Client: Here is my target, a DUF2849 domain-containing protein: MKLLTGNDLASGDVTWWTGAGWSRHVEDAVDVGEHGEATAREEEAARRVNGPYVIDATDTPEGPRPAHIKDRIRALGPTVRPDLTLKPADPNAGSWVI

And here is the starting antibody Fv: VH: QVQLQESGPGLVKPSETLSLTCTVSGFSDDIGVLHWVRQAPGKGLEWLGVILYDGNKNYNTPFTSRLTISVDTSKNQFSLKLSSVTAADTAVYYCARLFLSALSHWGQGTLVTVSS VL: EIVLTQSPDFQSVTPKEKVTITCRASQSVSNSVHWYQQKPDQSPKLLIKHTKILMSGIPSRFSGSGSGTDFTLTINSLEAEDAATYYCQQQYSKSLTFGQGTKLEIK

Predicted complex (target, then binder):
Amino acid sequence: MKLLTGNDLASGDVTWWTGAGWSRHVEDAVDVGEHGEATAREEEAARRVNGPYVIDATDTPEGPRPAHIKDRIRALGPTVRPDLTLKPADPNAGSWVI
Amino acid sequence: QVQLQESGPGLVKPSETLSLTCTVSGFSDDIGVLHWVRQAPGKGLEWLGVILYDGNKNYNTPFTSRLTISVDTSKNQFSLKLSSVTAADTAVYYCARLFLSALSHWGQGTLVTVSS
Amino acid sequence: EIVLTQSPDFQSVTPKEKVTITCRASQSVSNSVHWYQQKPDQSPKLLIKHTKILMSGIPSRFSGSGSGTDFTLTINSLEAEDAATYYCQQQYSKSLTFGQGTKLEIK
């Protein structure tokens, strides 16, 4: 599957395309298929996202898992501060990344 | 533990405005992406629109002139207003939260009847 | 607008039988089709996301398949509790759409 990611213009937070809008949670991401680049251009032109790009991922019942570790790290947000991460109560957050 | 509860008047007169609230509980810092869906008696599901936490929204095309969806983050509440209602707007109205790439959490629904 | 057409609209079924419900999209939606179950007087319940990913807590007798424009929900050995209306839904475009529904009743 393919995901579309970028950064929120106001906060700079990592964000993910859901089909109908942007979410901070990778779990909400949709498979953009072969149209992901066109969606990225449209959303950037409309100034709804900053720096959007398409990545590869694996689809799971618990949500999409980005294929590359750099994008899995993006999905967690601040990983050096567990209290700031999007998964602060998940004891398996580290193993999910690796 | 994300829970959604629709509320509002069950009866609305024709030509008036239907107004509903969805109260979201069970999360602390991001109320997420919320959809409104309705179902006329004996009919299928009809998507109305979506609103994101930051106030960005998309409406289903037939409703763009009559529908307003909004969010009050201080109250964890989403609102729907549908103006100039007719009997065709009689339906059960649902709020639903996007999670795990799909509409995985739904409210119980509220019936709104448009009648004189 | 992406139109989803389900088949059949209605089916009367015997327990233990295999049931197949189809969903056809008017244009490609990649794998972005979800399946919902709705029992009378209840909210829709998500069964399957992204064509074939079974949600946690959903019985393994449910499965999904397809891609592009043609999608299938299968109940491999129907149980009485599976009497419900089933909807496909696409999340590929900004305007979400549902199929018209397939009602299953028990003989």

Where do they meet?

Consultant: Mainly along the target's loops, across Trp17 to His35 and Asp59 to Pro64, a surface rich in acidic residues and exposed backbone. Binder residues carry HC or LC for heavy or light chain, unprefixed residues are the target's, and numbering is sequential along each chain. All structures are predicted, and each outcome comes from comparing computed interfaces, not from measurement.

Client: Call the best design so far the template. My colleague thinks HC L100I and S101Q with LC S30Y and S32D binds more poorly. Is that true?

Consultant: Yes, far more poorly, by prediction. HC Leu100 and HC Ser101 pair their backbones with that of Glu27, while LC Ser32 hydrogen-bonds to the Asp31 backbone. The variant has no reliable placement. Glutamine may crowd the pairing, and aspartate may repel Asp31.

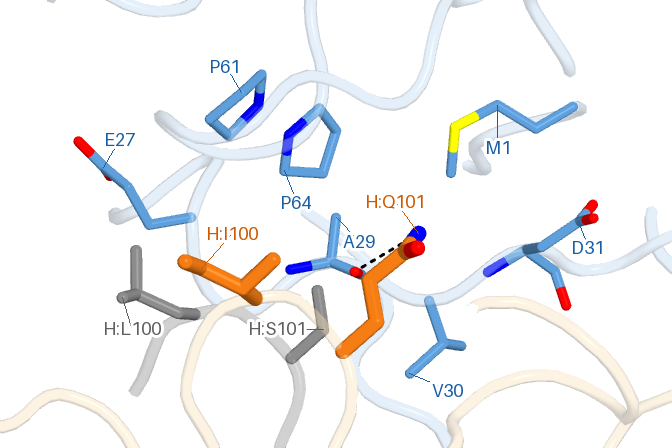
HC S101Q and L100I near Glu27 and Ala29, with old side chains gray, new ones orange and target residues blue. The close-ups each come from a single predicted structure, whose polar contacts are dashed; only those that persist from model to model count as bonds in the text.

Client: Is binding worse or better with HC F99K plus LC S30K and N31R?

Consultant: Predicted to be worse. Of the three original residues, only LC Asn31 makes a firm contact, a hydrogen bond to Asp31. No dependable pose emerges, so adding positive charge near an acidic surface seems insufficient.

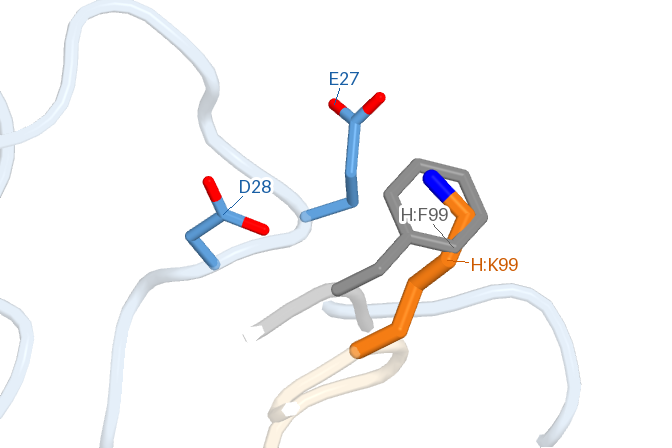
HC F99K beside Glu27 and Asp28.

Client: What would you anticipate from LC S30M and Q91Y?

Consultant: A decline in modelled binding. LC Ser30 only grazes Gly33, but LC Gln91 hydrogen-bonds to the Thr18 backbone. A bulky ring may not fit there, though the variant's placement is uncertain.

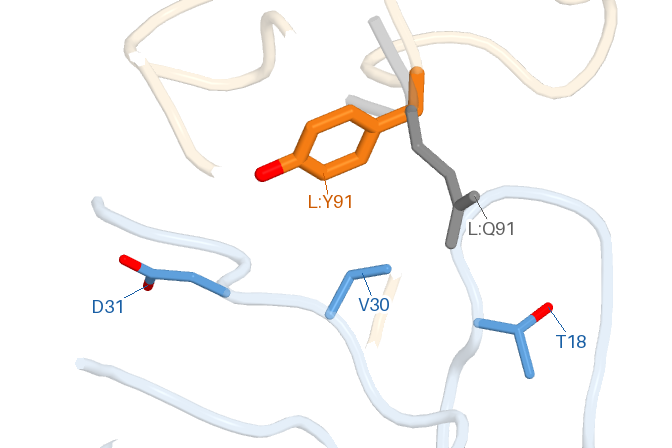
LC Q91Y near Thr18, Val30 and Asp31.

Client: Is my colleague right to expect weaker binding from HC R97I and S101T with LC S32I?

Consultant: Yes, the prediction is far weaker. HC Ser101 and LC Ser32 bond to the backbones of Ala29 and Asp31 respectively. Branched replacements may fit badly so close to the target's main chain, but there is no trustworthy pose to confirm it.

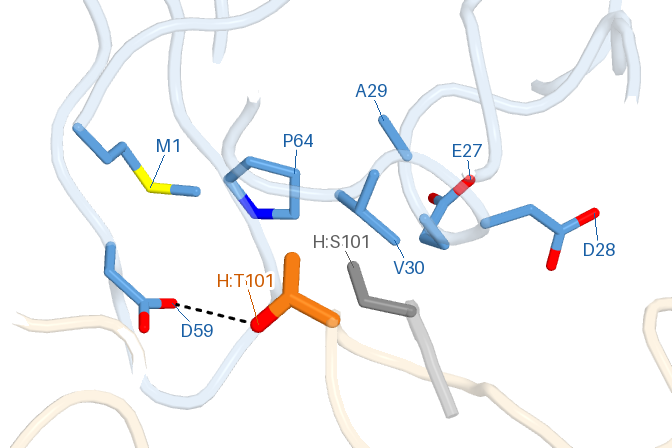
HC S101T among Glu27, Ala29 and Val30.

Client: Worse or better with HC S101K and LC K94T?

Consultant: Worse, as computed. A long lysine replaces the small serine beside Ala29, and threonine cannot reproduce the salt bridges from LC Lys94 to Glu42 and Glu43. Either could explain why the complex becomes uncertain.

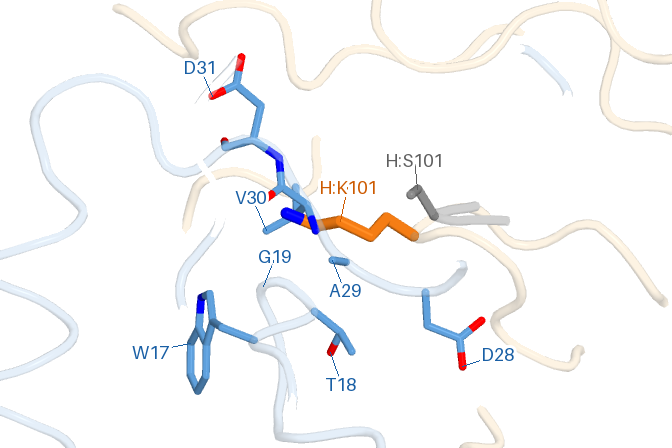
HC S101K, laid onto the earlier pose, near Asp28 and Ala29.

Client: What should I expect from LC T51A and K94G?

Consultant: A large predicted decline. LC Thr51 has no steady contact, whereas LC Lys94 rests against Trp17 besides forming its salt bridges. Glycine removes that side chain and may loosen the loop. No clear pose results.

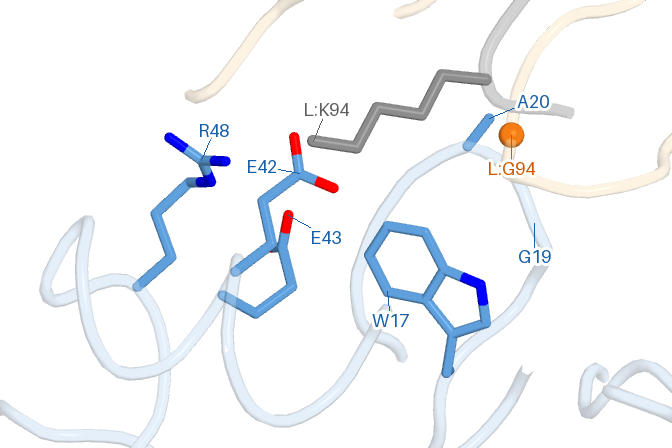
LC K94G, laid onto the earlier pose, near Trp17, Glu42 and Glu43.

Client: My colleague suspects LC K49S, H50N, Y92H and L96F weaken binding. Do you agree?

Consultant: Yes, predicted binding falls sharply. LC Lys49 holds the Thr60 backbone and Pro61, LC His50 bonds to Asp59, and LC Tyr92 bonds to His35. Shortening all three probably loosens both stretches of the site, although the new contacts cannot be read reliably.

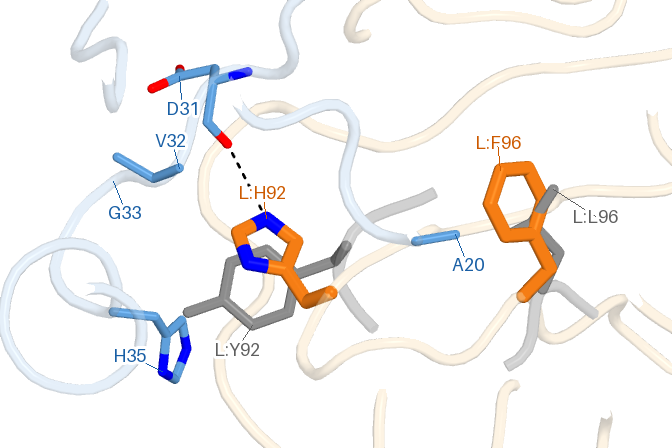
LC Y92H and L96F near His35 and Ala20.

Client: Is binding worse or better with HC F99R and LC K94Y?

Consultant: Better in the prediction, so this becomes the template. LC Tyr94 gives up lysine's salt bridges but escapes the like charge of Arg48. It hydrogen-bonds to Trp17 and Thr39 and lies against both, and against Gly19. A ring with a polar tip seems to suit this patch. HC Arg99 leans on Glu27, which phenylalanine only brushed. Elsewhere, HC Val33 gains contact with Asp28, while HC Ser101 loses its backbone pairing with Glu27. Neither edit can take the credit alone.

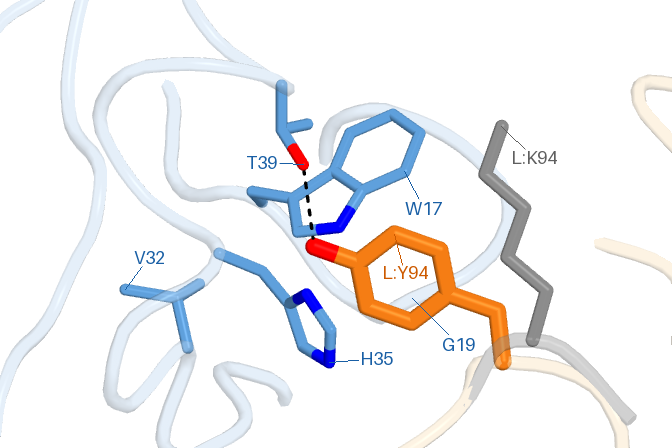
LC K94Y near Trp17, Gly19 and Thr39, with the old binder laid onto the new pose.

Client: What outcome would you anticipate for HC D29L and G32N with LC Y94I?

Consultant: A steep drop in computed binding. Isoleucine cannot make the tyrosine's hydrogen bonds to Trp17 and Thr39. HC Asp29 also touches His25, and a side chain at HC Gly32 might crowd Asp28. Without a credible pose, all remain suspects.

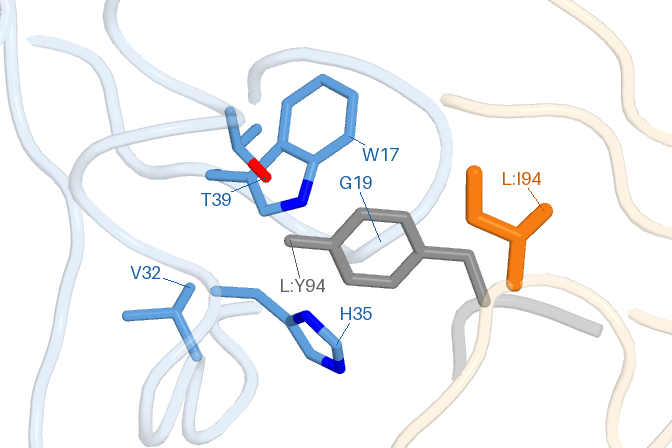
LC Y94I, laid onto the earlier pose, near Trp17 and Thr39.

Client: Does HC Y53V with LC H50Y and M55W bind more poorly, as my colleague believes?

Consultant: Yes, it is predicted to be far poorer. LC His50 hydrogen-bonds to Asp59, whereas LC Tyr50 sits against Met1 and Asp31, bonding to the latter's backbone. HC Val53 loses the tyrosine's contact with Ser23, and LC Trp55 finds no steady partner. The new contacts apparently do not repay those lost.

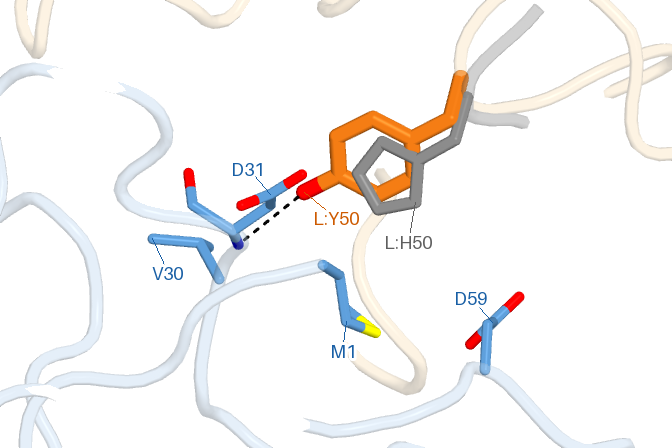
LC H50Y among Met1, Asp31 and Asp59.

Client: Worse or better with HC I31E, N56S and N58R plus LC S95L?

Consultant: Better, as modelled, and all four edits enter the template. HC Glu31 lies against His25, where isoleucine had no steady contact, while HC Asp29 and HC Asp30 stop packing there. HC Arg58 hydrogen-bonds to the Gly19 backbone, plausibly because it reaches farther than asparagine. HC Ser56 and LC Leu95 make little or no contact and may be passengers.

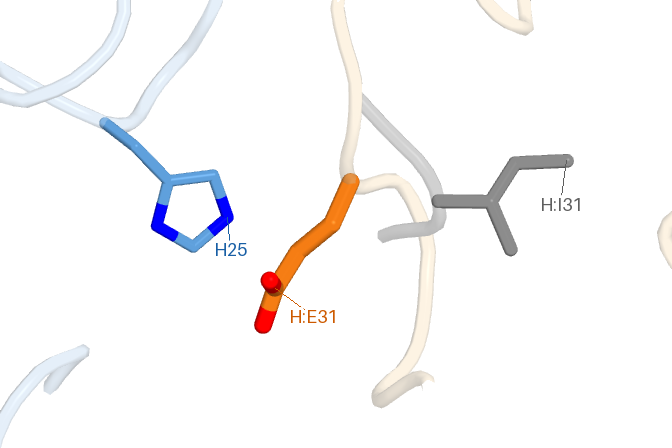
HC I31E beside His25.

Client: How do you expect HC R58G, R99K, L100T and S101D to fare?

Consultant: Far worse, by prediction. Glycine cannot keep arginine's bond to Gly19, and threonine offers less surface than HC Leu100 to Glu27, Glu62 and Gly63. Aspartate adds negative charge to an acidic neighbourhood. These are likely costs, but the pose is unresolved.

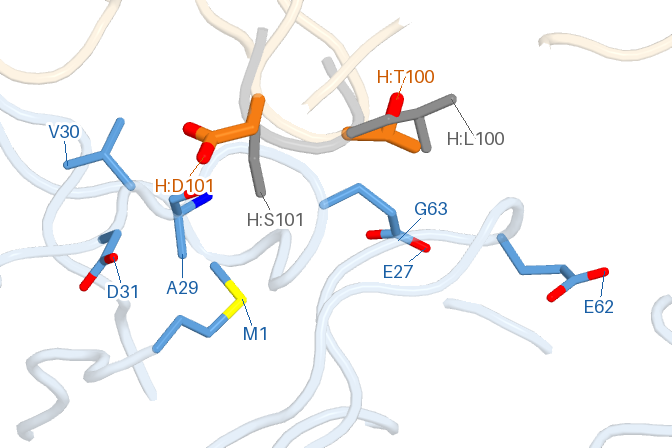
HC L100T and S101D near Glu27, Ala29 and Glu62.

Client: My colleague expects poorer binding from HC R99K and S101D with LC S32E and Y92R. Your opinion?

Consultant: The prediction agrees, by a wide margin. LC Tyr92 bonds to Glu34 and lies against His35, and HC Ser101 still holds the Ala29 backbone. The variant finds no convincing placement, perhaps because it disturbs both and brings two more acids near the target's own.

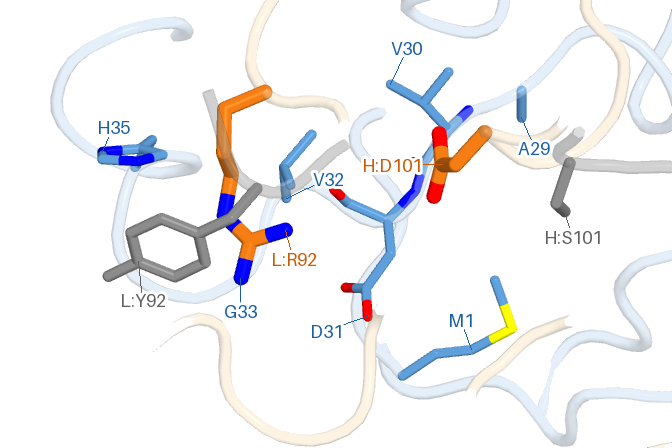
HC S101D and LC Y92R, laid onto the earlier pose, near Ala29, Asp31 and His35.

Client: Is binding worse or better with HC D29I and L100Y plus LC S32A and Q91D?

Consultant: Much worse, as computed. HC Leu100 is the only close contact changed, as the other three merely skim the target. LC Asp91 would sit near Asp31 and might be repelled, but the pose is too uncertain to assign blame.

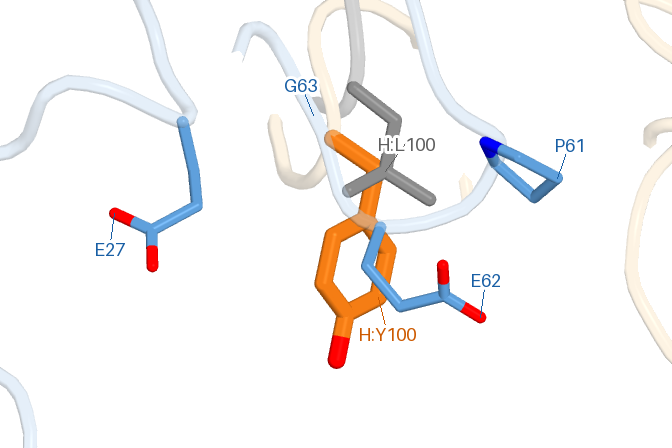
HC L100Y near Glu27, Glu62 and Gly63.

Client: What would you anticipate from HC L100Y with HC L34I and LC V29I?

Consultant: A predicted improvement, making this the template. HC Tyr100 keeps leucine's backbone bond with Glu27 and its packing against Glu27, Glu62 and Gly63. Nearby, LC Met55 now meets Pro61 and LC Ser56 bonds to Glu62. Neither isoleucine steadily touches the target, though they may adjust the loops. Since tyrosine fits here, the previous design's trouble probably involves its accompanying edits.

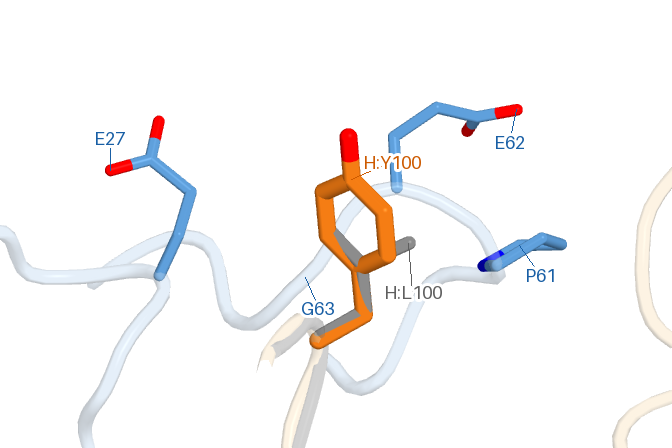
HC L100Y beside Glu27, Pro61 and Glu62.

Client: Is it true, as my colleague thinks, that HC V33D and R99Q weaken binding?

Consultant: Yes, greatly, in the prediction. HC Val33 nestles against Thr18 and Asp28, and HC Arg99 against Glu27. Both edits make the binder more negative opposite these acids, so repulsion may explain the lack of a settled pose.

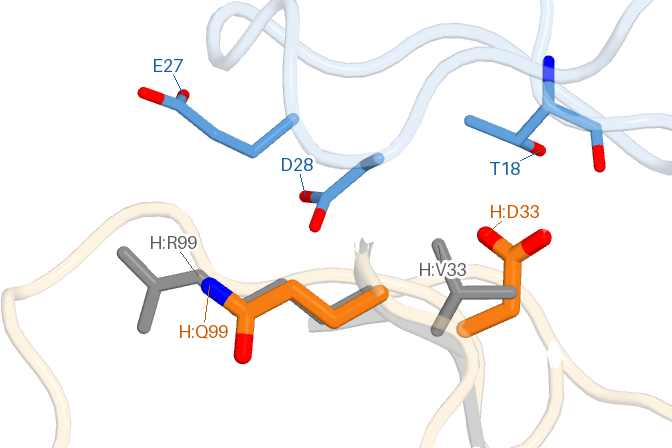
HC V33D and R99Q, laid onto the earlier pose, near Thr18, Glu27 and Asp28.

Client: Worse or better with HC E31Y, L52R, K57W and R58I?

Consultant: Predicted to be far worse. In this template HC Glu31 bonds to Ser23 and forms a salt bridge with Arg24, while HC Leu52 covers Ala20, Gly21 and Trp22. The edits remove that charge, put arginine on a nonpolar patch and forfeit HC Arg58's bond to Gly19. Any could contribute, and no reliable pose separates them.

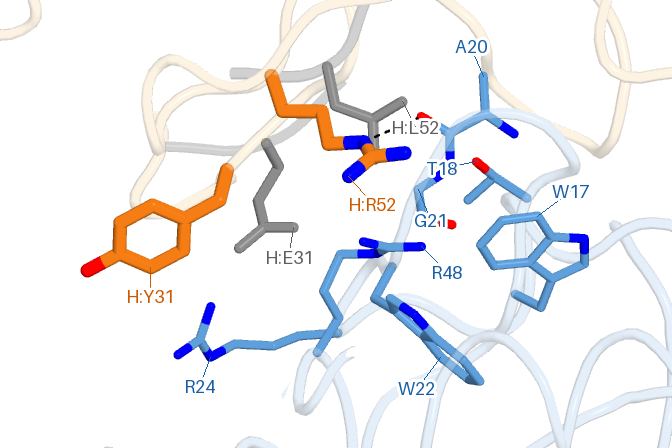
HC L52R and E31Y near Ala20, Trp22 and Arg24.

Client: What would you expect from HC V33T, L52T and R58N?

Consultant: A decline in modelled binding. HC Thr33 keeps Thr18 but loses Asp28, HC Thr52 no longer reaches Trp22, and HC Asn58 lacks the bond to Gly19. A new salt bridge from HC Arg99 to Asp28 and a hydrogen bond from HC Asp29 to His25 apparently do not compensate.

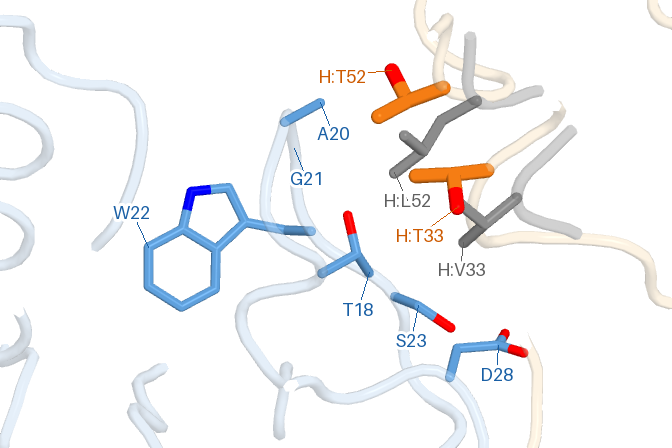
HC L52T and V33T near Thr18, Trp22 and Asp28.

Client: Which design is best overall?

Consultant: The one carrying HC I31E, L34I, N56S, N58R, F99R and L100Y with LC V29I, K94Y and S95L. It is predicted to bind far better than the start, with a confidently modelled interface: VH: QVQLQESGPGLVKPSETLSLTCTVSGFSDDEGVIHWVRQAPGKGLEWLGVILYDGSKRYNTPFTSRLTISVDTSKNQFSLKLSSVTAADTAVYYCARLRYSALSHWGQGTLVTVSS VL: EIVLTQSPDFQSVTPKEKVTITCRASQSISNSVHWYQQKPDQSPKLLIKHTKILMSGIPSRFSGSGSGTDFTLTINSLEAEDAATYYCQQQYSYLLTFGQGTKLEIK

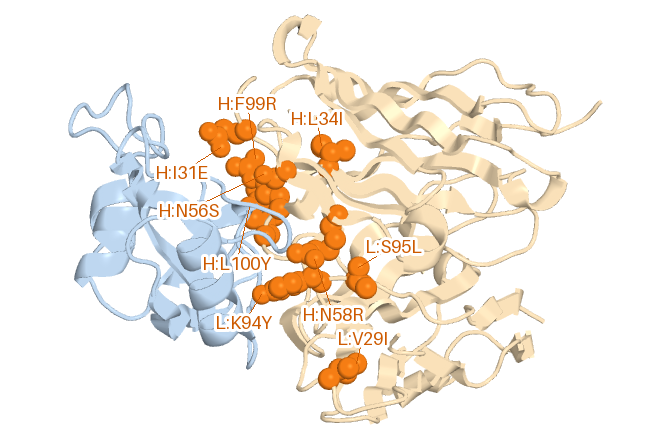
The whole final complex, with the target pale blue, the binder pale orange and side chains that differ from the start as orange spheres.

Client: So what does this target want from a binder?

Consultant: The predictions favor a heavy-chain loop fitted closely to the backbone from Glu27 to Ala29, with a large side chain such as HC Tyr100 beside the small, polar HC Ser101. HC Arg97 and HC Arg99 face Asp28 and Glu27. Around these, they favor nonpolar HC Val33 and HC Leu52, acidic HC Glu31 by Arg24, and a long hydrogen-bond donor, HC Arg58, by Gly19.

On the light chain, they favor rings that both pack and hydrogen-bond: LC Tyr94 at Trp17 and Thr39, LC Tyr92 at Glu34 and His35, and LC His50 at Asp59, with LC Lys49 supplying a salt bridge there.

They argue against enlarging HC Ser101, shortening those contacting side chains, or adding acids opposite the stretch from Glu27 to Asp31. Because every design combines edits, each single-position preference remains an inference.